The target is a bacterial cysteine-rich CPCC protein, possibly a single domain of it.

Target sequence: MIKDRIACPCCGFLTLESYGHFDLCEVCFWEDDLLQRVQPDYGGGANVPCLNEARENFRAFGACEREALECVRPPIPEEKGFA

Starting nanobody (VHH): QVQLVESGGGSVQAGGSLRLSCAASGNTSDINIMGWFRQAPGKEREGVAALLVRSGRTYYADSVKGRFTVSLDNAKNTVYLQMNSLKPEDTALYYCAARVRGGGSRGGIFSGFHYWGQGTQVTVSA

Structure prediction before any mutation:
């Protein structure tokens, strides 16, 4: 199962099972909304920030948005691309 | 459509315990977060406990940490709230709620819940 994981568009760790099905990344708390992934400045999707904003947020404080700070966790080794 | 039915509420003396149950039915495969909320008379509804269905990871409001435990029985599609060391301030109508993938939200663990049960009353006497 972990070998089939794919990268979260926000944080880059291998936390998702598939794209376009709103899978929740537990590392950064981003839901993979197809529209927000293909239009990274679009703010009207499943996530409050757009993808570009969420990426900057993750780099700055480790979550897709500040409201998710209590929800996130560090990636595990399998999620870093090390099986 | 997801239907949620709570049970297990009742009256108990302070220091006692209760276990709430919430049976989920319908299109439950889309549920990504299960939550328990409560509303005391004259107060806003507040998040109590939540569980991520995929991993089992749990979250608690500070007011209940160490006293309440949320758990999931996947075989029965049932989430539980074990409430120990109950206090009079825990008196409230307790709701089960489900968040399905793809809903808009504020991004917090207690935000964006789409389906709600009818509530079950918990009353804790001094």
């Amino acid at each position: 199962m972990i070998k089939d994981r794919i990268a979260c568009p926000c944080c880059g760790f291998l936390t998702l099972e598939s794209y376009g099905h709103f899978d929740l990344c537990e590392v950064c708390f981003w839901e993979d909304d197809l529209l927000q992934r293909v239009q990274p400045d679009y703010g009207g999707g499943a996530n409050v920030p757009c993808l570009n904003e969420a990426r900057e947020n993750f780099r700055a404080f480790g979550a897709c948005e500040r409201e998710a700070l209590e929800c996130v966790r560090p990636p595990i080794p399998e999620e870093k691309g090390f099986a | 459509q997801v239907q949620l039915v709570e049970s297990g509420g009742g009256s108990v003396q302070a220091g006692g315990s209760l276990r709430l149950s919430c049976a989920a039915s319908g299109n439950t495969s889309d549920i990504n977060i299960m939550g328990w909320f409560r509303q005391a008379p004259g107060k806003e509804r507040e998040g109590v406990a939540a569980l991520l269905v995929r991993s089992g990871r749990t979250y608690y409001a500070d007011s209940v940490k160490g006293r309440f435990t949320v758990s999931l029985d996947n075989a029965k599609n049932t989430v539980y709230l074990q409430m120990n060391s109950l206090k009079p301030e825990d008196t409230a109508l307790y709701y089960c709620a489900a968040r399905v993938r793809g809903g808009g939200s504020r991004g917090g663990i207690f935000s964006g819940f789409h389906y709600w049960g009818q509530g079950t009353q918990v009353t804790v006497s001094a």

The target's site spans strands (F22, D23, L24, F29, E31), loops (including E26, G45 to V48, E65 and R73) and helical residues (E67, E70, C71). The binder faces it with its CDR loops. Numbering runs sequentially along each chain, not by an antibody scheme. All structures and changes in binding here come from computation, not experiment.

## Round 1

What do N32→Q in the binder's CDR1 and S105→T in its CDR3 do?

Prediction: Affinity increases, and this becomes the parent sequence. Both old residues only graze the target. Q32 hydrogen-bonds to the target's F22 backbone, perhaps through its longer reach, and T105 forms a backbone-to-backbone hydrogen bond with target A46. Either could account for the gain.

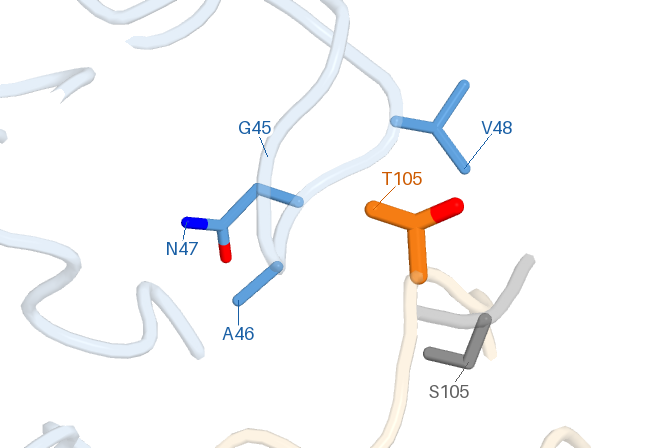
S105→T near target G45 to V48, with the old side chain gray, the new one orange and target residues blue. Only one of the repeated predictions is pictured each time, with dashes for its possible hydrogen bonds; only those that persist from model to model count as bonds in the text.

## Round 2

How does the binder fare with G107→S and F110→Y in CDR3?

Prediction: It binds more tightly, and both replacements carry forward. G107 merely brushes target E65 and E67, whereas serine's hydroxyl hydrogen-bonds to E65, a plausible source of the gain. Binder position 110 has no stable contact either way. Binder Y59 also gains packing on target F29.

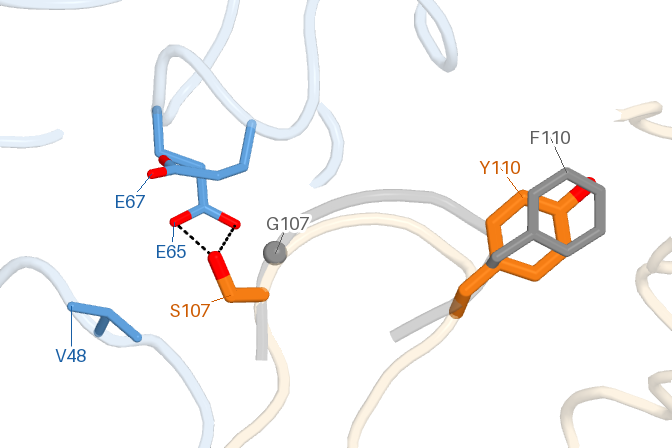
G107→S and F110→Y with target V48, E65 and E67.

## Round 3

What follows from R99→H, G104→R and R106→F in CDR3?

Prediction: Computed binding falls sharply. Binder R99 and R106 both form salt bridges with target E31; H99 offers only a hydrogen bond, and F106 only packing on target F29. R104 reaches the target's G44 backbone, but that probably cannot repay two lost charge pairs.

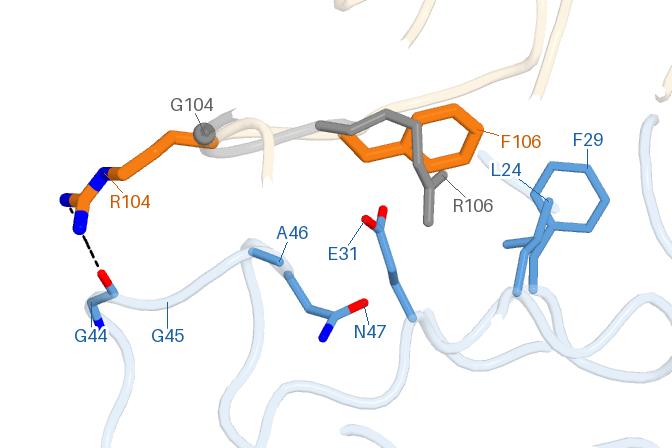
R106→F and G104→R with target residues including F29, E31 and G44.

## Round 4

What if three CDR3 glycines change: G102→R, G104→L and G108→D?

Prediction: The design ranks far lower. None of the new side chains does more than graze the target, and binder positions 107 and 108 lose their hydrogen bonds to target E65. The loop may need glycine's flexibility, and D108 brings negative charge near target E67.

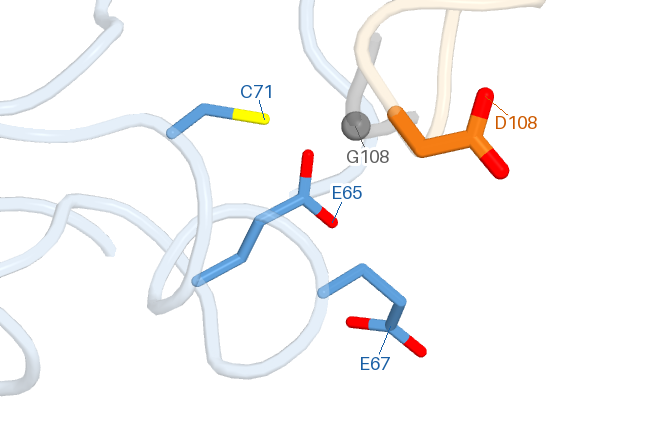
G108→D with target E65, E67 and C71.

## Round 5

How do L52→F in CDR2, and R101→K and R106→I in CDR3, affect the design?

Prediction: It binds much more weakly. F52 adds target F29 to leucine's packing on L24 and E26. However, K101 loses the salt bridge to target D23, while I106 and the unchanged R99 lack those to target E31. Lysine keeps the charge, so arginine's reach and shape may matter at 101.

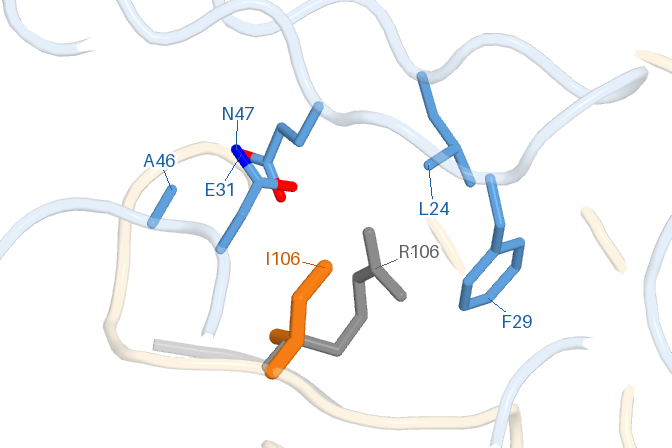
R106→I with target residues including F29, E31 and A46.

## Round 6

Where do Q32→Y, S107→H and G108→Y leave the binder?

Prediction: It comes out behind. Y32 trades the bond to the target's F22 backbone for contacts with L24 and E31, and H107 hydrogen-bonds to target E31 and E65. But Y108 loses glycine's bond to E65, and binder R99 and R101 lose their salt bridges, which may outweigh the additions.

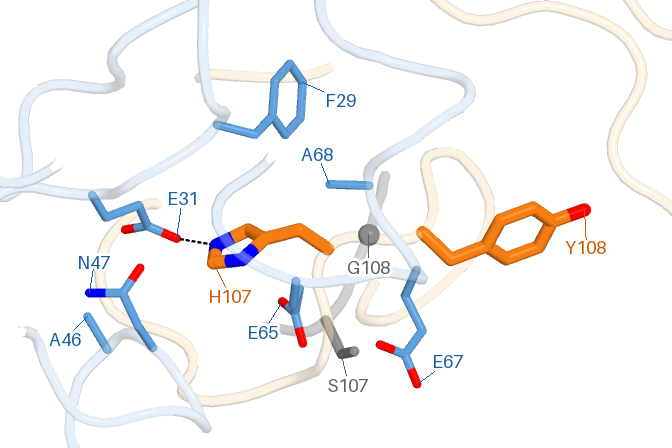
S107→H and G108→Y with target residues including F29, E31 and E65.

## Round 7

What is the effect of G104→L and I109→F in CDR3?

Prediction: Affinity decreases steeply. Binder I109 packs against target F29 and C71, while F109 makes no lasting contact in this design. L104, like the glycine, hardly meets the target. Lost hydrophobic packing may contribute, though neither replacement is tested alone.

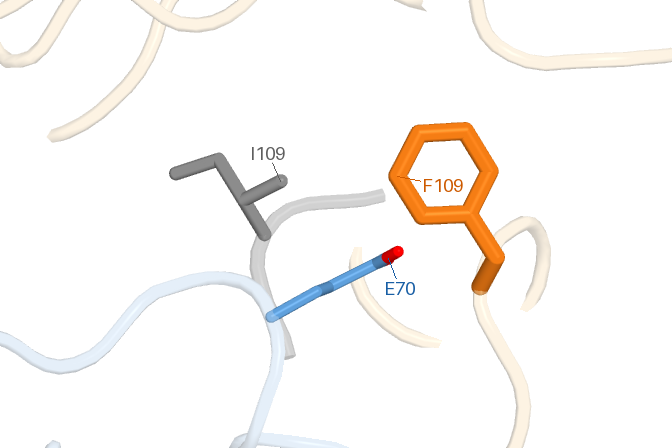
I109→F near target E70, with the old binder superimposed on the new pose.

## Round 8

How does the pair S107→N and I109→M rank?

Prediction: Far below the parent sequence. N107 exchanges serine's side-chain bond to target E65 for several others, including one to target N47, and M109 still packs on target F29 and C71. Binder L52 and Y59 lose packing on target L24 and F29 respectively, but the contacts do not clearly explain so large a drop.

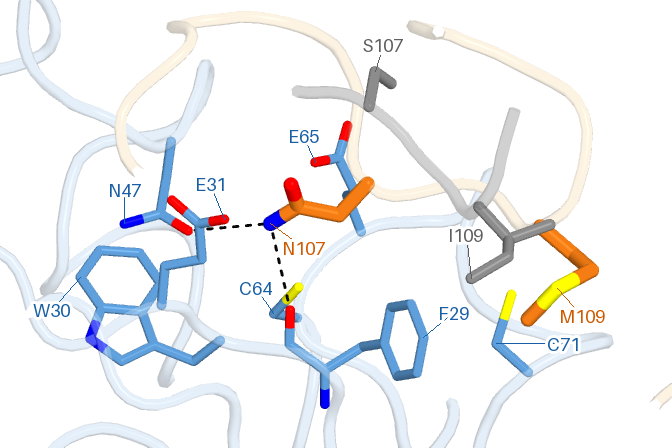
S107→N and I109→M with target residues including F29, N47, E65 and C71.

## Round 9

What happens with Q32→V, R54→T and G108→R, one in each CDR?

Prediction: Computed binding goes down heavily. The parent's residues hydrogen-bond to the target: Q32 to F22, R54 to T15 and L24, and G108 to E65. The variant has no reliable pose, so its contacts cannot be read.

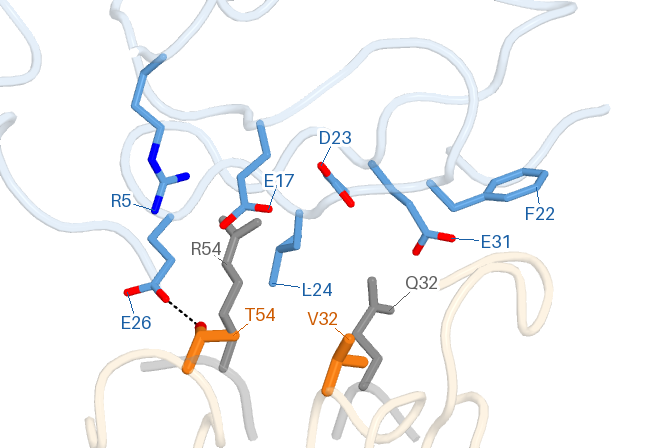
R54→T and Q32→V with target residues including R5, F22 and L24.

## Round 10

What do R106→K and S107→Y do in CDR3?

Prediction: The binder comes out far behind. K106 retains the contacts with target F29 and A46 but, despite its charge, forms no salt bridge with E31. Y107 lies against target V48 and E67, and both it and G108 lack the parent's bonds to E65. Packing seems a poor substitute for these polar links.

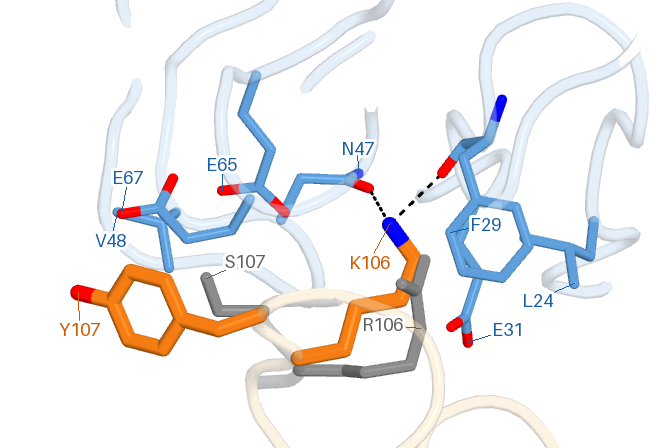
R106→K and S107→Y with target residues including E31, V48 and E67.

## Round 11

How does the design respond to S55→T in CDR2 and S107→F?

Prediction: It ranks much lower. T55 keeps serine's hydrogen bond to target E26 and adds packing. F107 rests on target V48 and E67 but cannot hydrogen-bond to E65 with its ring, making it the likelier cause.

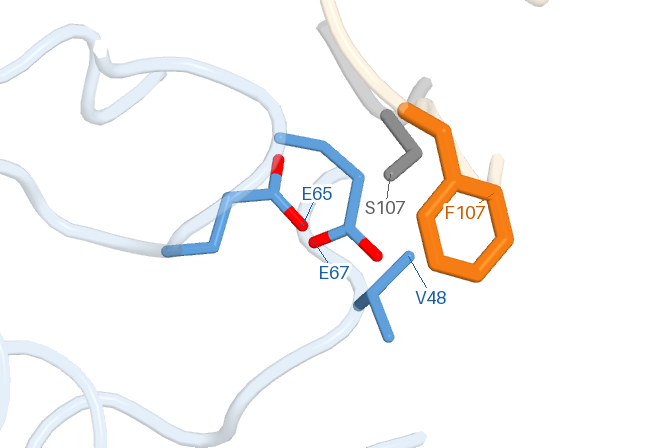
S107→F with target V48, E65 and E67.

## Round 12

What comes of R57→F in CDR2 and T105→H in CDR3?

Prediction: Affinity decreases greatly. F57 removes a positive charge beside target R73 and packs on R73 and P74, but gives up arginine's bond to the target's V72 backbone. H105 keeps threonine's packing on target V48 without its bond to the G45 backbone. Those bonds may matter more than the relieved repulsion.

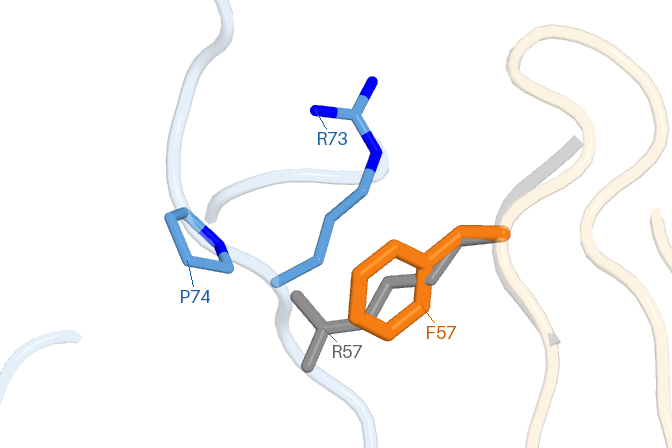
R57→F with target R73 and P74, the old binder overlaid on the new pose.

## Round 13

Where do R54→S and S107→R place the design?

Prediction: It ranks lower. R107 replaces serine's hydrogen bond with salt bridges to target E65 and E67, a seemingly good match. S54 avoids the like charge of target R5 but loses arginine's bonds to the target backbone at T15 and L24. That loss, or bulk at 107, could be responsible.

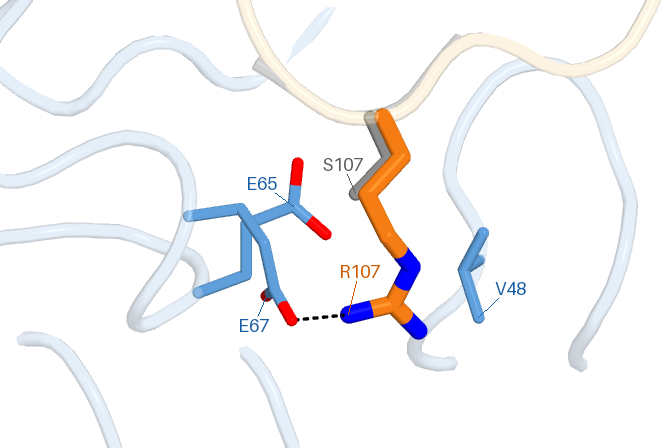
S107→R with target V48, E65 and E67.

## Round 14

What results from R106→T and I109→F?

Prediction: Binding becomes far weaker. T106 preserves only the backbone bond with target A46, losing arginine's hold on F29 and E31. This time F109 packs on target F29 and C71 as isoleucine does, which points toward position 106 without proving it.

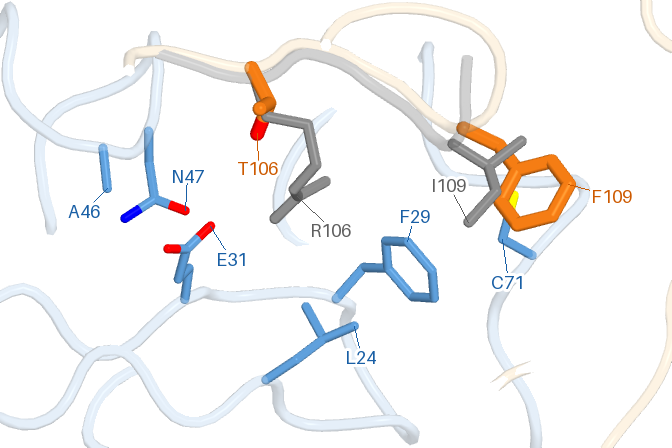
R106→T and I109→F with target residues including F29, E31 and C71.

## Round 15

How do R57→K, R99→D and G108→N fare together?

Prediction: They come out well behind, by a wide margin. In the parent, these positions bond to target V72, E31 and E65 respectively. No trustworthy pose emerges for the variant, although an aspartate at 99 would be expected to repel E31.

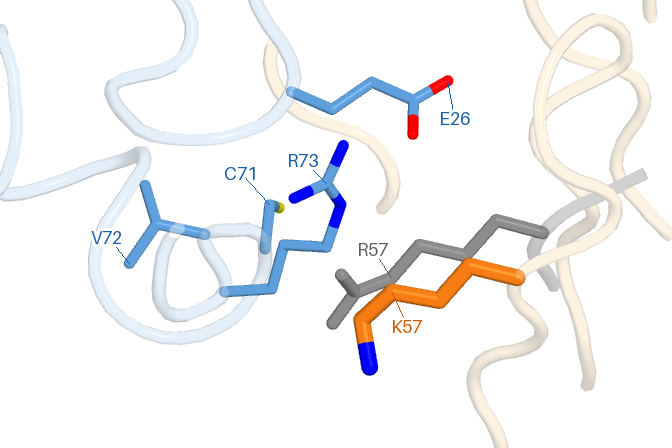
R57→K with target E26, C71, V72 and R73.

## Round 16

What is the outcome of R54→G and R106→N?

Prediction: Computed binding goes down. G54 loses arginine's steady contacts with the target. N106 keeps the bonds to the target's F29 and A46 backbones and adds one to N47, but cannot form the E31 salt bridge. The retained polar contacts may soften the loss.

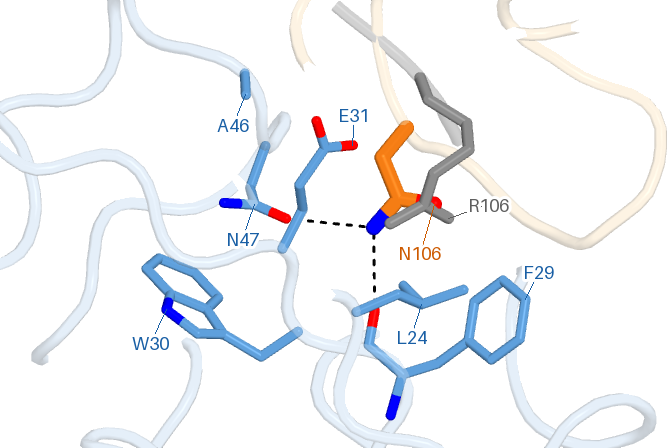
R106→N with target residues including F29, E31, A46 and N47.

## Round 17

What about R57→T and Y59→F in CDR2, together with S107→D?

Prediction: The design ranks far lower. Its pose is too uncertain to assign contacts. Chemically, F59 lacks the hydroxyl for tyrosine's bond to the target's C71 backbone, T57 may be too short to reach target V72, and D107 could repel target E65.

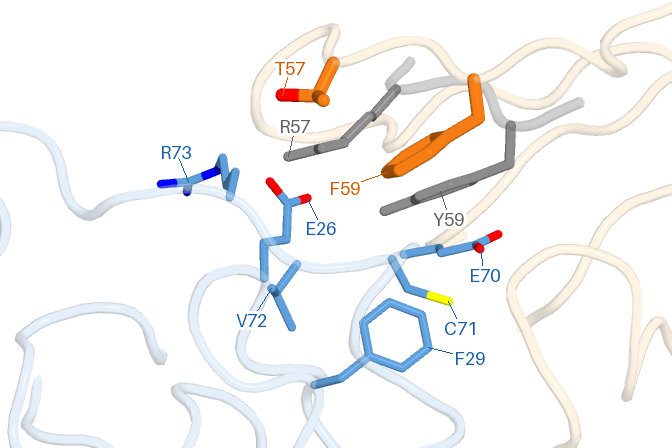
Y59→F and R57→T with target residues including F29, C71, V72 and R73.

## Round 18

What do S29→D in CDR1, and V100→G and H114→N in CDR3, do?

Prediction: Affinity increases, and all three are kept. None of these binder positions holds a stable target contact before or after. Binder R106 gains packing on target E31, hinting at an indirect effect on loop shape, but the contacts leave the gain largely unexplained.

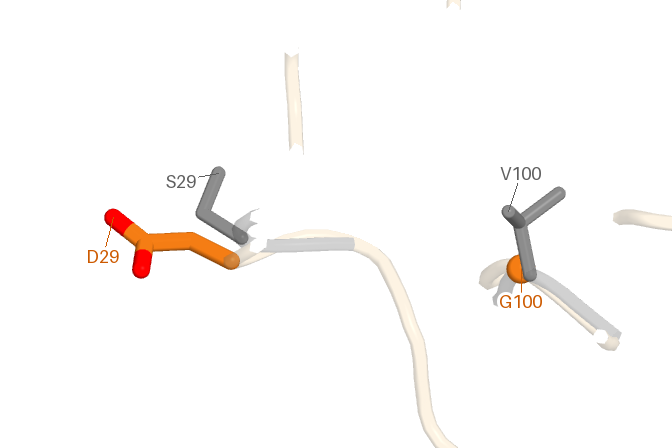
S29→D and V100→G, with no target residue near enough to show.

## What the predictions favor

The best design combines rounds 1, 2 and 18. It ranks far above the starting nanobody, with a confidently predicted interface.

Final sequence: QVQLVESGGGSVQAGGSLRLSCAASGNTDDIQIMGWFRQAPGKEREGVAALLVRSGRTYYADSVKGRFTVSLDNAKNTVYLQMNSLKPEDTALYYCAARGRGGGTRSGIYSGFNYWGQGTQVTVSA

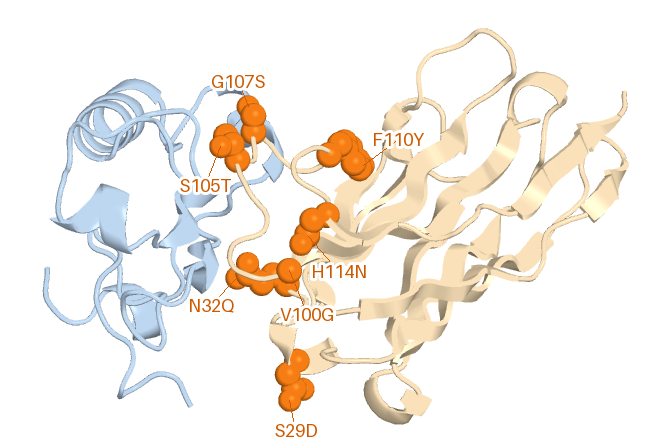
The final complex, with the target pale blue, the binder pale orange and side chains that differ from the start as orange spheres.

Because replacements come in groups, preferences at single positions are inferences. The predictions favor arginines at binder 99 and 106 for target E31, and at 101 for target D23; lysine at 101 or 106 does not reproduce those salt bridges. They favor a small hydroxyl side chain at 107 and glycine at 108, both bonding to target E65. Binder L52, Y59 and I109 supply hydrophobic packing around target F29, with Y59 and I109 also covering C71.

Around this core, binder Q32, R54, R57 and T105 provide hydrogen bonds to the target's backbone, and S55 one to target E26. R54 and R57 seem worth keeping despite nearby positive charges. The modelled results argue against removing the arginines, enlarging glycines 102, 104 and 108, or trading the hydrogen bond at 107 for aromatic packing.